Scientist: Let's begin with the starting design and how it sits. The target is a DNA polymerase beta domain protein region from bacteria, possibly one domain of a longer protein, and the binder is a 76-residue minibinder.

Target sequence: MRVFGSVARGESDEKSDVDFLVDLEPGRTLFDLSGLLLDLERVLEAPVDVVTERGLRPRVRARVLAEAVTL
Starting binder sequence: SPTEIIRYNVRGRSDAEISQYIFDQLAEVIDSAAEILRILAELKRILEAGEERAVVQFNKRVRMDYDRGVVTIIVN

Folding the sequences together gives this model.
């Protein structure tokens, strides 16, 4: 699991979403990803966005992968 | 903008089929993956609870009705 966006760049504030890049393991469903979203929001007490590498638009994929930080 | 209606019978479908179908349909009209995932989380909760009927208003734009295996999602 990796973080990207304003948090990864050190540019976040209290209003910023926390952006997570997650790879779903084989046998997991989008219901599982939805559960992860809710769990992360509960823990962080902040808005969370969750995407998979396949869900990244091609134009931004290289930038997101380059800035993403492993947790 | 026209109202979009997604209607899907979940009976006899796996979690993988249900979640993928609903996600793909909502992605055509909702730009935020997080918003779609929150809708999916609520659908999962309804299914796991065994509720016969449920109505959820997520915001001014999005409503989900569930009735005996049929999910209807209305996006205005």
């Amino acid at each position: 699991m990796r973080v990207f966006g304003s948090v990864a760049r050190g540019e976040s504030d209290e209003k910023s979403d926390v952006d997570f890049l997650v790879d779903l393991e084989p046998g997991r469903t989008l219901f599982d990803l939805s559960g992860l979203l809710l769990d992360l929001e509960r823990v962080l007490e902040a808005p969370v966005d969750v995407v998979t590498e396949r869900g990244l638009r091609p134009r931004v994929r290289a930038r997101v992968l380059a800035e993403a930080v492993t947790l | 903008s026209p109202t979009e209606i997604i209607r899907y019978n979940v009976r006899g479908r796996s979690d993988a089929e249900i979640s993928q179908y609903i996600f793909d349909q909502l992605a055509e009209v909702i730009d935020s993956a997080a918003e779609i995932l929150r809708i999916l989380a609520e659908l999962k909760r309804i299914l796991e609870a065994g509720e016969e009927r449920a109505v959820v208003q997520f915001n001014k734009r999005v409503r989900m009705d569930y009735d005996r295996g049929v999910v209807t999602i209305i996006v205005n």

Colleague: The binder lays two helices against the target. From binder helix 1, D15, I18 and S19 touch target F31, S19 also hydrogen-bonds to the backbone of target L30, and F23 packs on L30. From binder helix 2, L40, L43 and K44 add to the cover over F31, while L37 and A41 rest on the target's helical surface around L33, S34, L37 and L38. Binder R38 forms a salt bridge with target E41, and A34 sits by D49 on a target strand. All of this is computed, the structures and the binding outcomes alike; nothing has been measured.

Scientist: The first step is A33->N, at the start of binder helix 2. What does the mutation do?

Colleague: It is expected to enhance affinity strongly, so N33 joins the parent. The alanine makes only slight contact with target D49 and V50. The asparagine side chain hydrogen-bonds to D49 and to the backbone of V50, and it packs on D49. A likely reason is that a polar side chain can bond with this polar strand edge, where alanine's methyl group cannot.

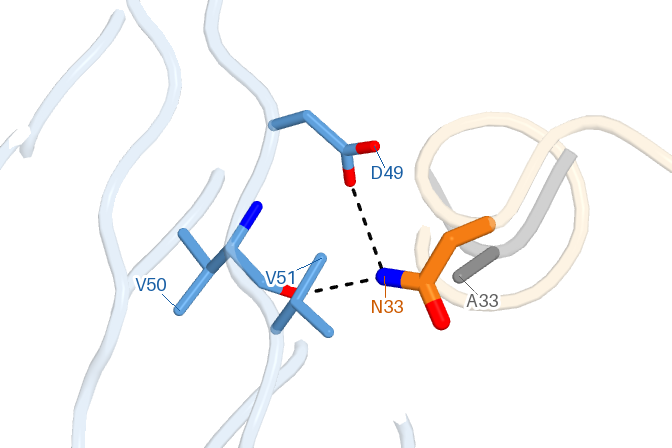
Close-up of A33->N, with the old side chain gray, the new one orange, and target residues D49, V50 and V51 blue. Only one of the repeated predictions is pictured each time, with dashes for its possible hydrogen bonds; only those that persist from model to model count as bonds in the text.

Scientist: Next is A27->M, near the end of binder helix 1.

Colleague: Affinity is expected to be enhanced, by a plain margin though not as dramatically as in the previous step. M27 is carried forward with N33. In the parent, A27 has no lasting contact with the target. M27 packs on target R57 and bonds to it through its own backbone, and the backbones of binder I30 and D31 now bond to R57 too. Perhaps the longer side chain simply reaches a residue that alanine is too short to touch.

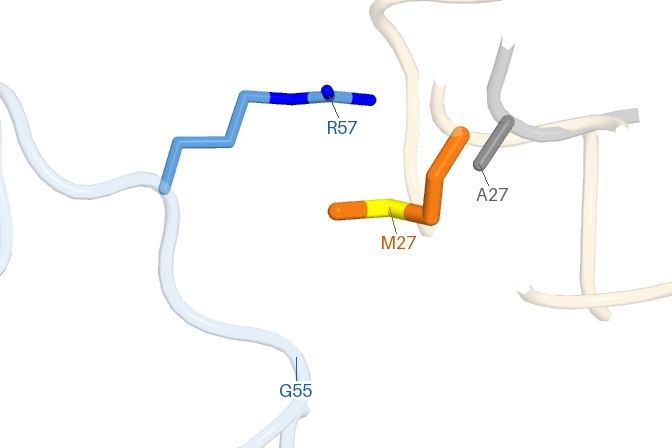
Close-up of A27->M, showing target residues G55 and R57.

Scientist: Then K44->E, toward the far end of binder helix 2. This one reverses a charge.

Colleague: It is expected to leave affinity about where it was, and the parent keeps K44. Both side chains pack on target F31. The glutamate also comes close to target D32, a like charge that might be unfavorable, but any cost seems small while the packing on F31 persists.

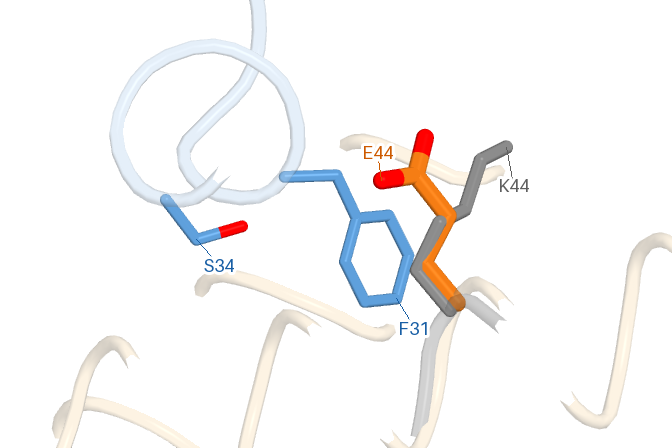
Close-up of K44->E, showing target residues F31 and S34.

Scientist: What about S19->F, in the middle of binder helix 1?

Colleague: This mutation is expected to reduce affinity severely, so S19 stays. Serine hydrogen-bonds to the backbone of target L30 and packs on L30 and F31; phenylalanine keeps only the packing on F31. Nearby, binder I18 loses F31, N33 loses its packing on D49, and L40 loses L30. One new bond, from the backbone of binder L37 to target S34, doesn't make up for that. The likely problem is size: a bulky ring where a small residue fits.

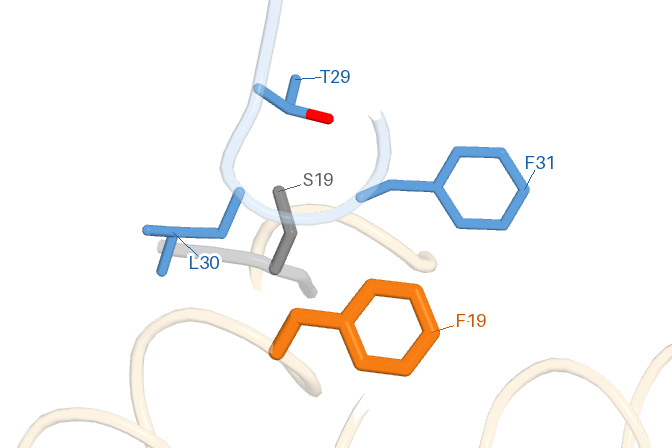
Close-up of S19->F, showing target residues T29, L30 and F31.

Scientist: And S19->L at the same position? It is greasy too, but has no ring.

Colleague: Again a severe loss: S19->L is expected to reduce affinity by a wide margin, and the parent is unchanged. The serine's bond and packing have no modelled replacement, because the prediction doesn't settle on a dependable placement for the leucine variant. Leucine is also larger than serine and can't hydrogen-bond through its side chain, which may be enough to upset this spot.

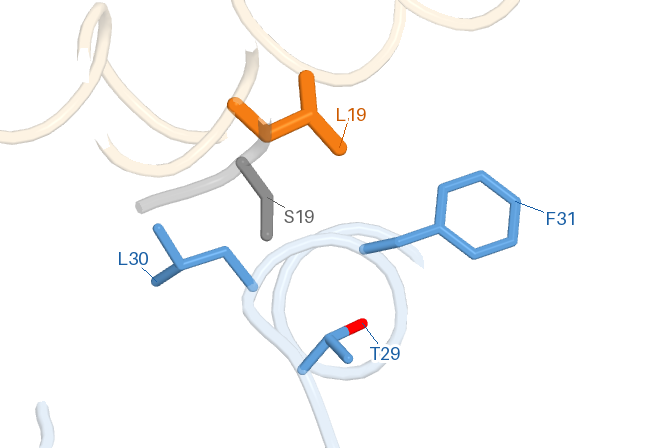
Close-up of S19->L, showing target residues T29, L30 and F31.

Scientist: The next step is Q20->R, right beside S19 on binder helix 1.

Colleague: No real change in affinity is expected, and Q20 remains in the parent. Glutamine only grazes target L30 and R54. Arginine packs on both, yet it brings a positive charge close to the positive R54. The extra contact and the like charges may roughly cancel.

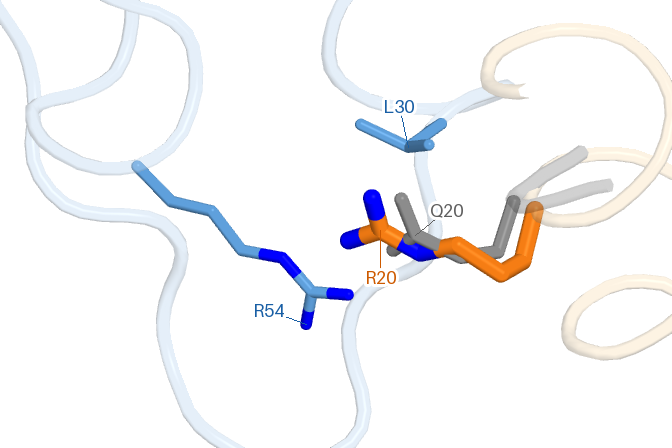
Close-up of Q20->R, showing target residues L30 and R54.

Scientist: Back to binder position 33, with N33->T. Threonine is still polar, but a different shape.

Colleague: It is expected to reduce affinity, so N33 is retained. Asparagine bonds to target D49 and to the backbone of V50, and packs on D49 and V51. Threonine keeps only the packing on V51. Being polar is apparently not sufficient here; the loss of those hydrogen bonds probably accounts for the drop.

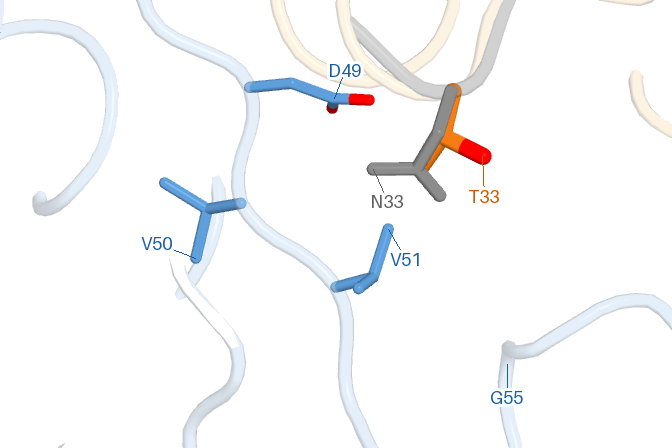
Close-up of N33->T, showing target residues D49, V50, V51 and G55.

Scientist: Now D31->Q, in the loop between the two binder helices, which removes a negative charge.

Colleague: Affinity is expected to hold steady, and D31 stays. In the parent, this residue meets target R57 through a backbone hydrogen bond, which glutamine preserves while adding some packing on R57. Since the backbone makes the bond, the side chain's identity may matter little.

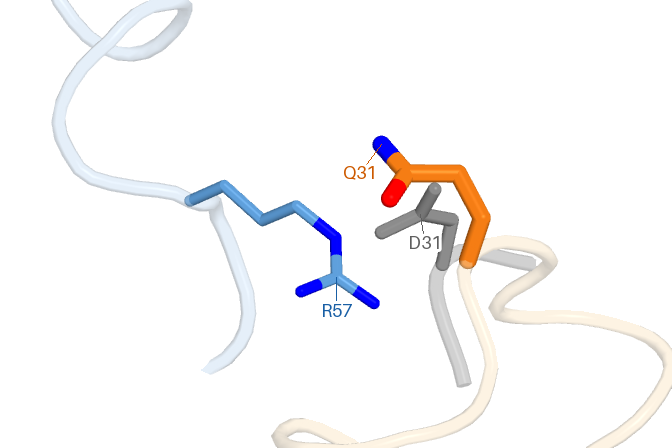
Close-up of D31->Q, showing target residue R57.

Scientist: K44->R comes next. The charge is kept this time, on a larger side chain.

Colleague: The mutation is expected to make little difference, so K44 stays in the parent. Arginine still packs on target F31, and it gains a hydrogen bond to the F31 backbone and a salt bridge with target D32. Those gains look attractive, but the prediction gives them no clear benefit. Taken with K44->E, this suggests that charge at position 44 has little influence.

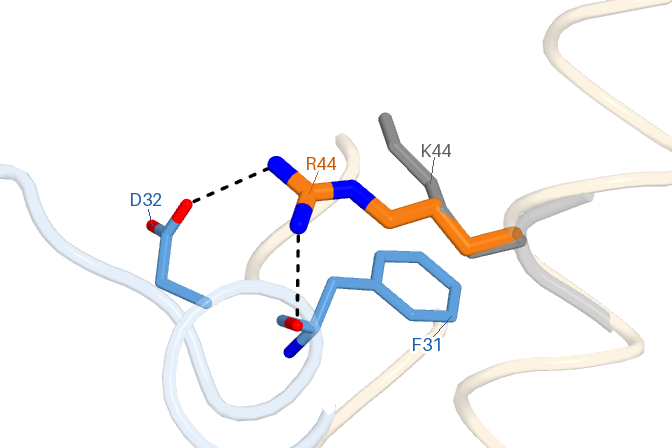
Close-up of K44->R, showing target residues F31 and D32.

Scientist: What happens with L40->K, on the face of binder helix 2 that meets target L30 and F31?

Colleague: Affinity is expected to be reduced drastically, and L40 is kept. The leucine packs on both of those greasy target residues. With lysine, the prediction no longer gives a reliable placement at the interface. A charged side chain is probably a poor match for a patch that offers it mainly hydrophobic surface.

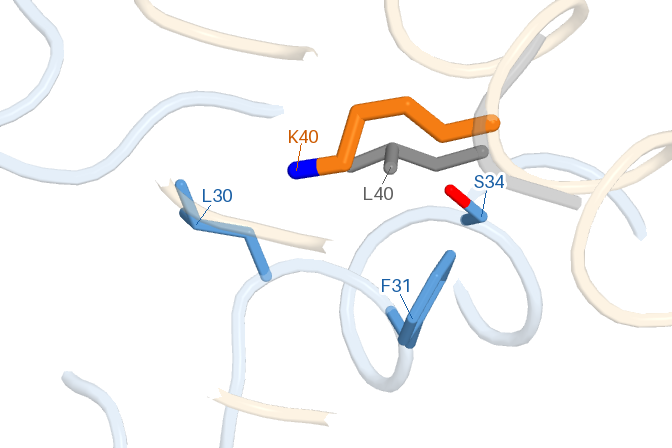
Close-up of L40->K, showing target residues L30, F31 and S34.

Scientist: L47->M is farther along the same helix.

Colleague: It is expected to be neutral, so the parent keeps L47. Leucine and methionine are both hydrophobic, and each has only marginal contact with target F31. With so little at stake there, a flat result is unsurprising.

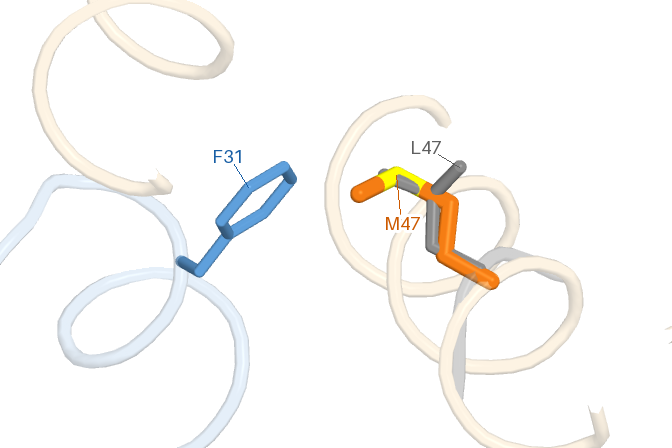
Close-up of L47->M, showing target residue F31.

Scientist: And D31->Y, returning to the loop with an aromatic residue?

Colleague: Affinity is expected to stay about level, and D31 remains. The story resembles D31->Q: the backbone bond to target R57 survives, and the new side chain packs on R57. Extra side-chain contact at this loop position again brings no predicted gain.

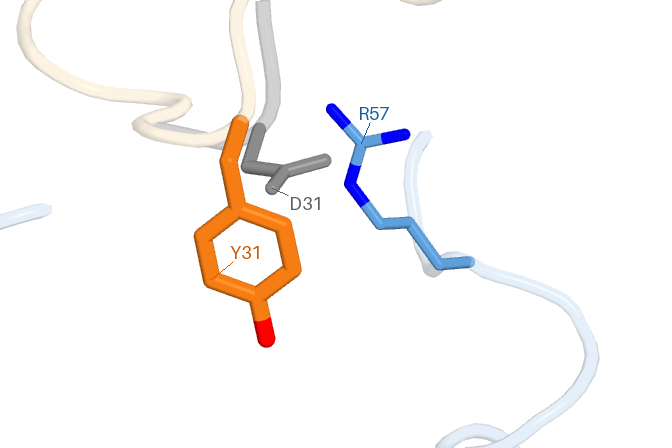
Close-up of D31->Y, showing target residue R57.

Scientist: The following step is R38->Y, in the middle of binder helix 2. It takes away the salt bridge with target E41.

Colleague: Even so, it is expected to leave affinity roughly unchanged, and R38 stays in the parent. Arginine packs on target L37 and pairs with E41. Tyrosine hydrogen-bonds to E41 instead and packs on L37, L38 and E41, although neighboring binder A41 loses its contact with L38. One set of interactions seems to stand in for the other.

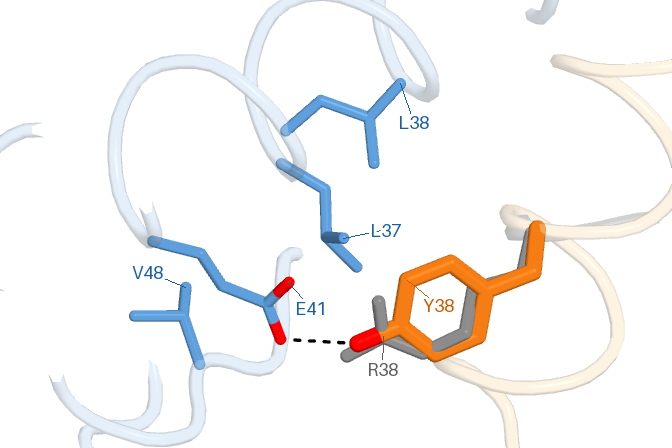
Close-up of R38->Y, showing target residues L37, L38, E41 and V48.

Scientist: Now S19->Q, which puts a polar side chain at 19.

Colleague: It is expected to reduce affinity sharply, so S19 holds its place. This one is a caution against judging by local contacts. Glutamine bonds to target T29 and to the backbones of L30 and F31, and packs on all three residues. But binder I18 loses F31, L40 loses L30, and A41 loses L38. The larger side chain may win its own contacts at its neighbors' expense, though the contacts alone don't prove that.

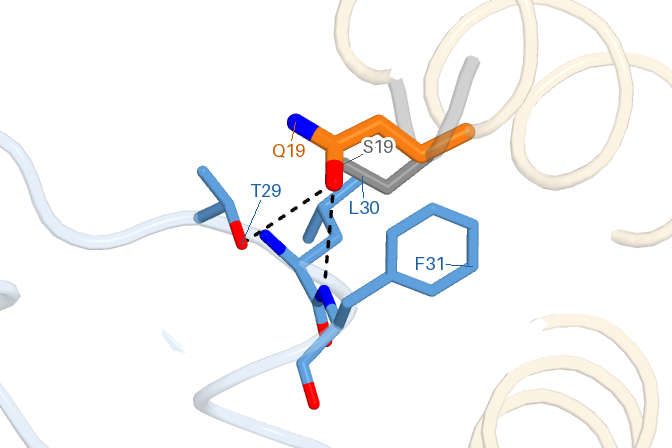
Close-up of S19->Q, showing target residues T29, L30 and F31.

Scientist: N33->D is a small change in shape, but it adds a negative charge.

Colleague: It is expected to reduce affinity heavily, and N33 remains. The asparagine's bonds to target D49 and the V50 backbone vanish, leaving only faint contact with the surrounding residues. Binder M27 also loses its backbone bond to R57, and binder L37 its packing on target L37. Repulsion between the new aspartate and target D49 is a plausible cause.

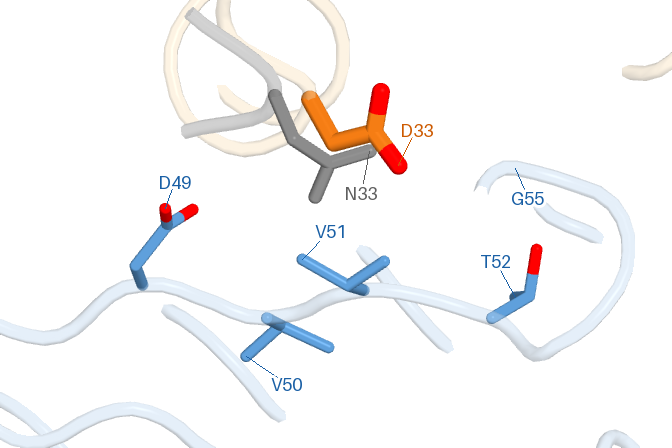
Close-up of N33->D, showing target residues D49, V50, V51, T52 and G55.

Scientist: Next door is A34->R, a small residue exchanged for a long, positive one.

Colleague: Expected affinity barely moves, so A34 stays. The backbone bond to target D49 is kept, though the packing on D49 goes. Arginine adds a salt bridge with target D17 and packing on target L37, and binder L47 now packs on F31. Against that, binder R38 loses target L37 and A41 loses L38. Gains and losses may offset each other.

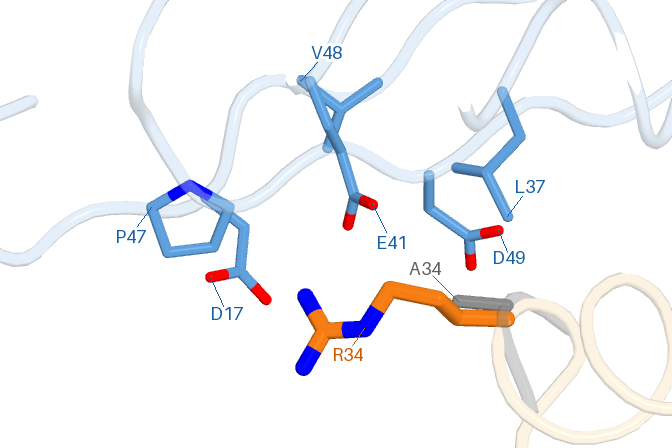
Close-up of A34->R, showing target residues D17, L37, E41, P47, V48 and D49.

Scientist: How does S19->Y do, with a ring that also carries a hydroxyl?

Colleague: Affinity is expected to be reduced very strongly, and the parent still has S19. Tyrosine packs on target F31 but loses L30 and the bond to its backbone. Binder I18, L40 and A41 lose their contacts with F31, L30 and L38 respectively. F, L, Q and Y are all larger than serine, so limited room is the inference that fits every one of them.

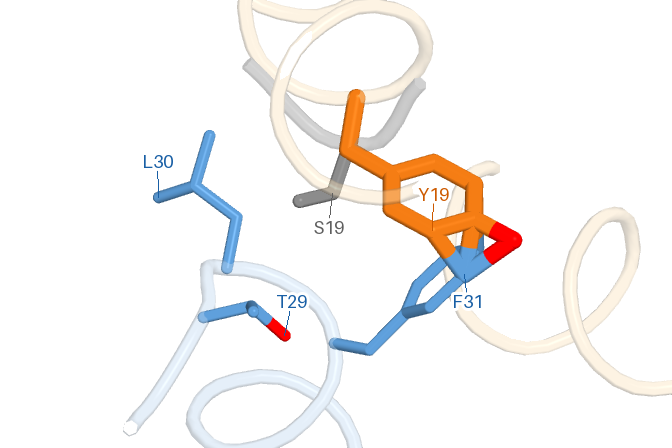
Close-up of S19->Y, showing target residues T29, L30 and F31.

Scientist: And M27->N, swapping the methionine for a shorter, polar side chain?

Colleague: It is expected to reduce affinity, so M27 is kept. Asparagine can hydrogen-bond to target R57, but the methionine's packing on R57 and its backbone bond are gone. Reach and packing may count for more here than a single polar contact.

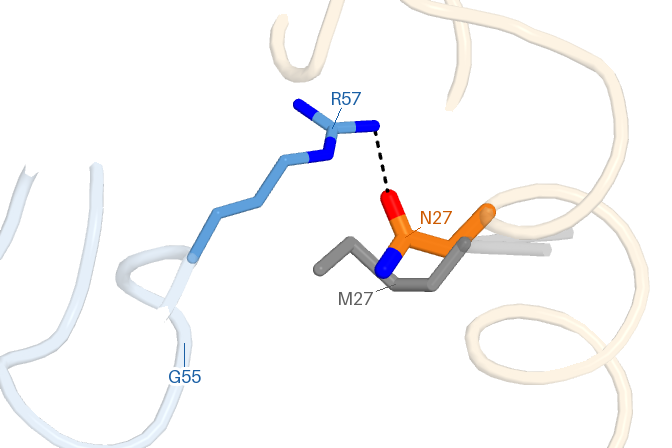
Close-up of M27->N, showing target residues G55 and R57.

Scientist: So which design stands as the overall best?

Colleague: The parent with two mutations, A33->N and A27->M. Together they are expected to enhance affinity strongly over the starting design, and the predicted interface is a confident one.

Final binder sequence: SPTEIIRYNVRGRSDAEISQYIFDQLMEVIDSNAEILRILAELKRILEAGEERAVVQFNKRVRMDYDRGVVTIIVN

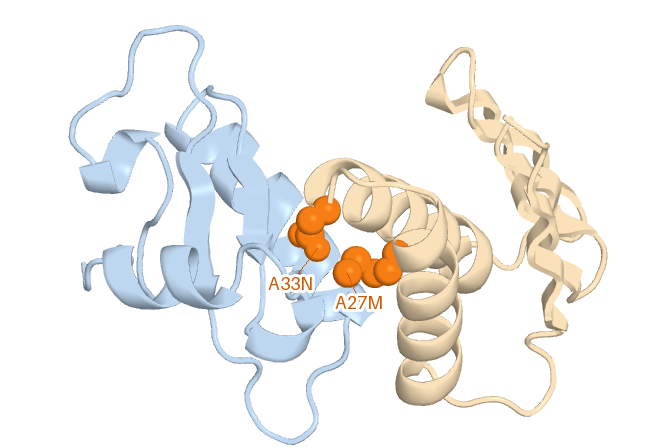
The whole final complex, with the target pale blue, the binder pale orange, and the side chains that differ from the start shown as orange spheres.

Scientist: What, then, does this target want from a binder?

Colleague: Around target L30 and F31, the predictions favor a hydrophobic residue at binder position 40 and a small serine at 19. Lysine at 40 and every larger residue tried at 19 are expected to cost a great deal. I18, F23 and L43 also pack on this patch, but no step tests them, so their importance is only suggested by their contacts.

By the target strand, position 33 favors asparagine, which bonds to D49 and the V50 backbone. Alanine and threonine lack those bonds, and aspartate adds a negative charge beside D49. At 27, the predictions favor methionine, long enough to pack on R57, over alanine or asparagine.

Positions 20, 31, 34, 38, 44 and 47 tolerate the changes tried. That doesn't make them free to vary in every way, and R38 and Y38 both still engage E41. The broader lesson is to avoid bulk at 19, charge at 40 and a negative charge at 33, and not to assume that a new contact means tighter binding: several mutations gain one with no predicted benefit, and S19->Q gains several while faring far worse.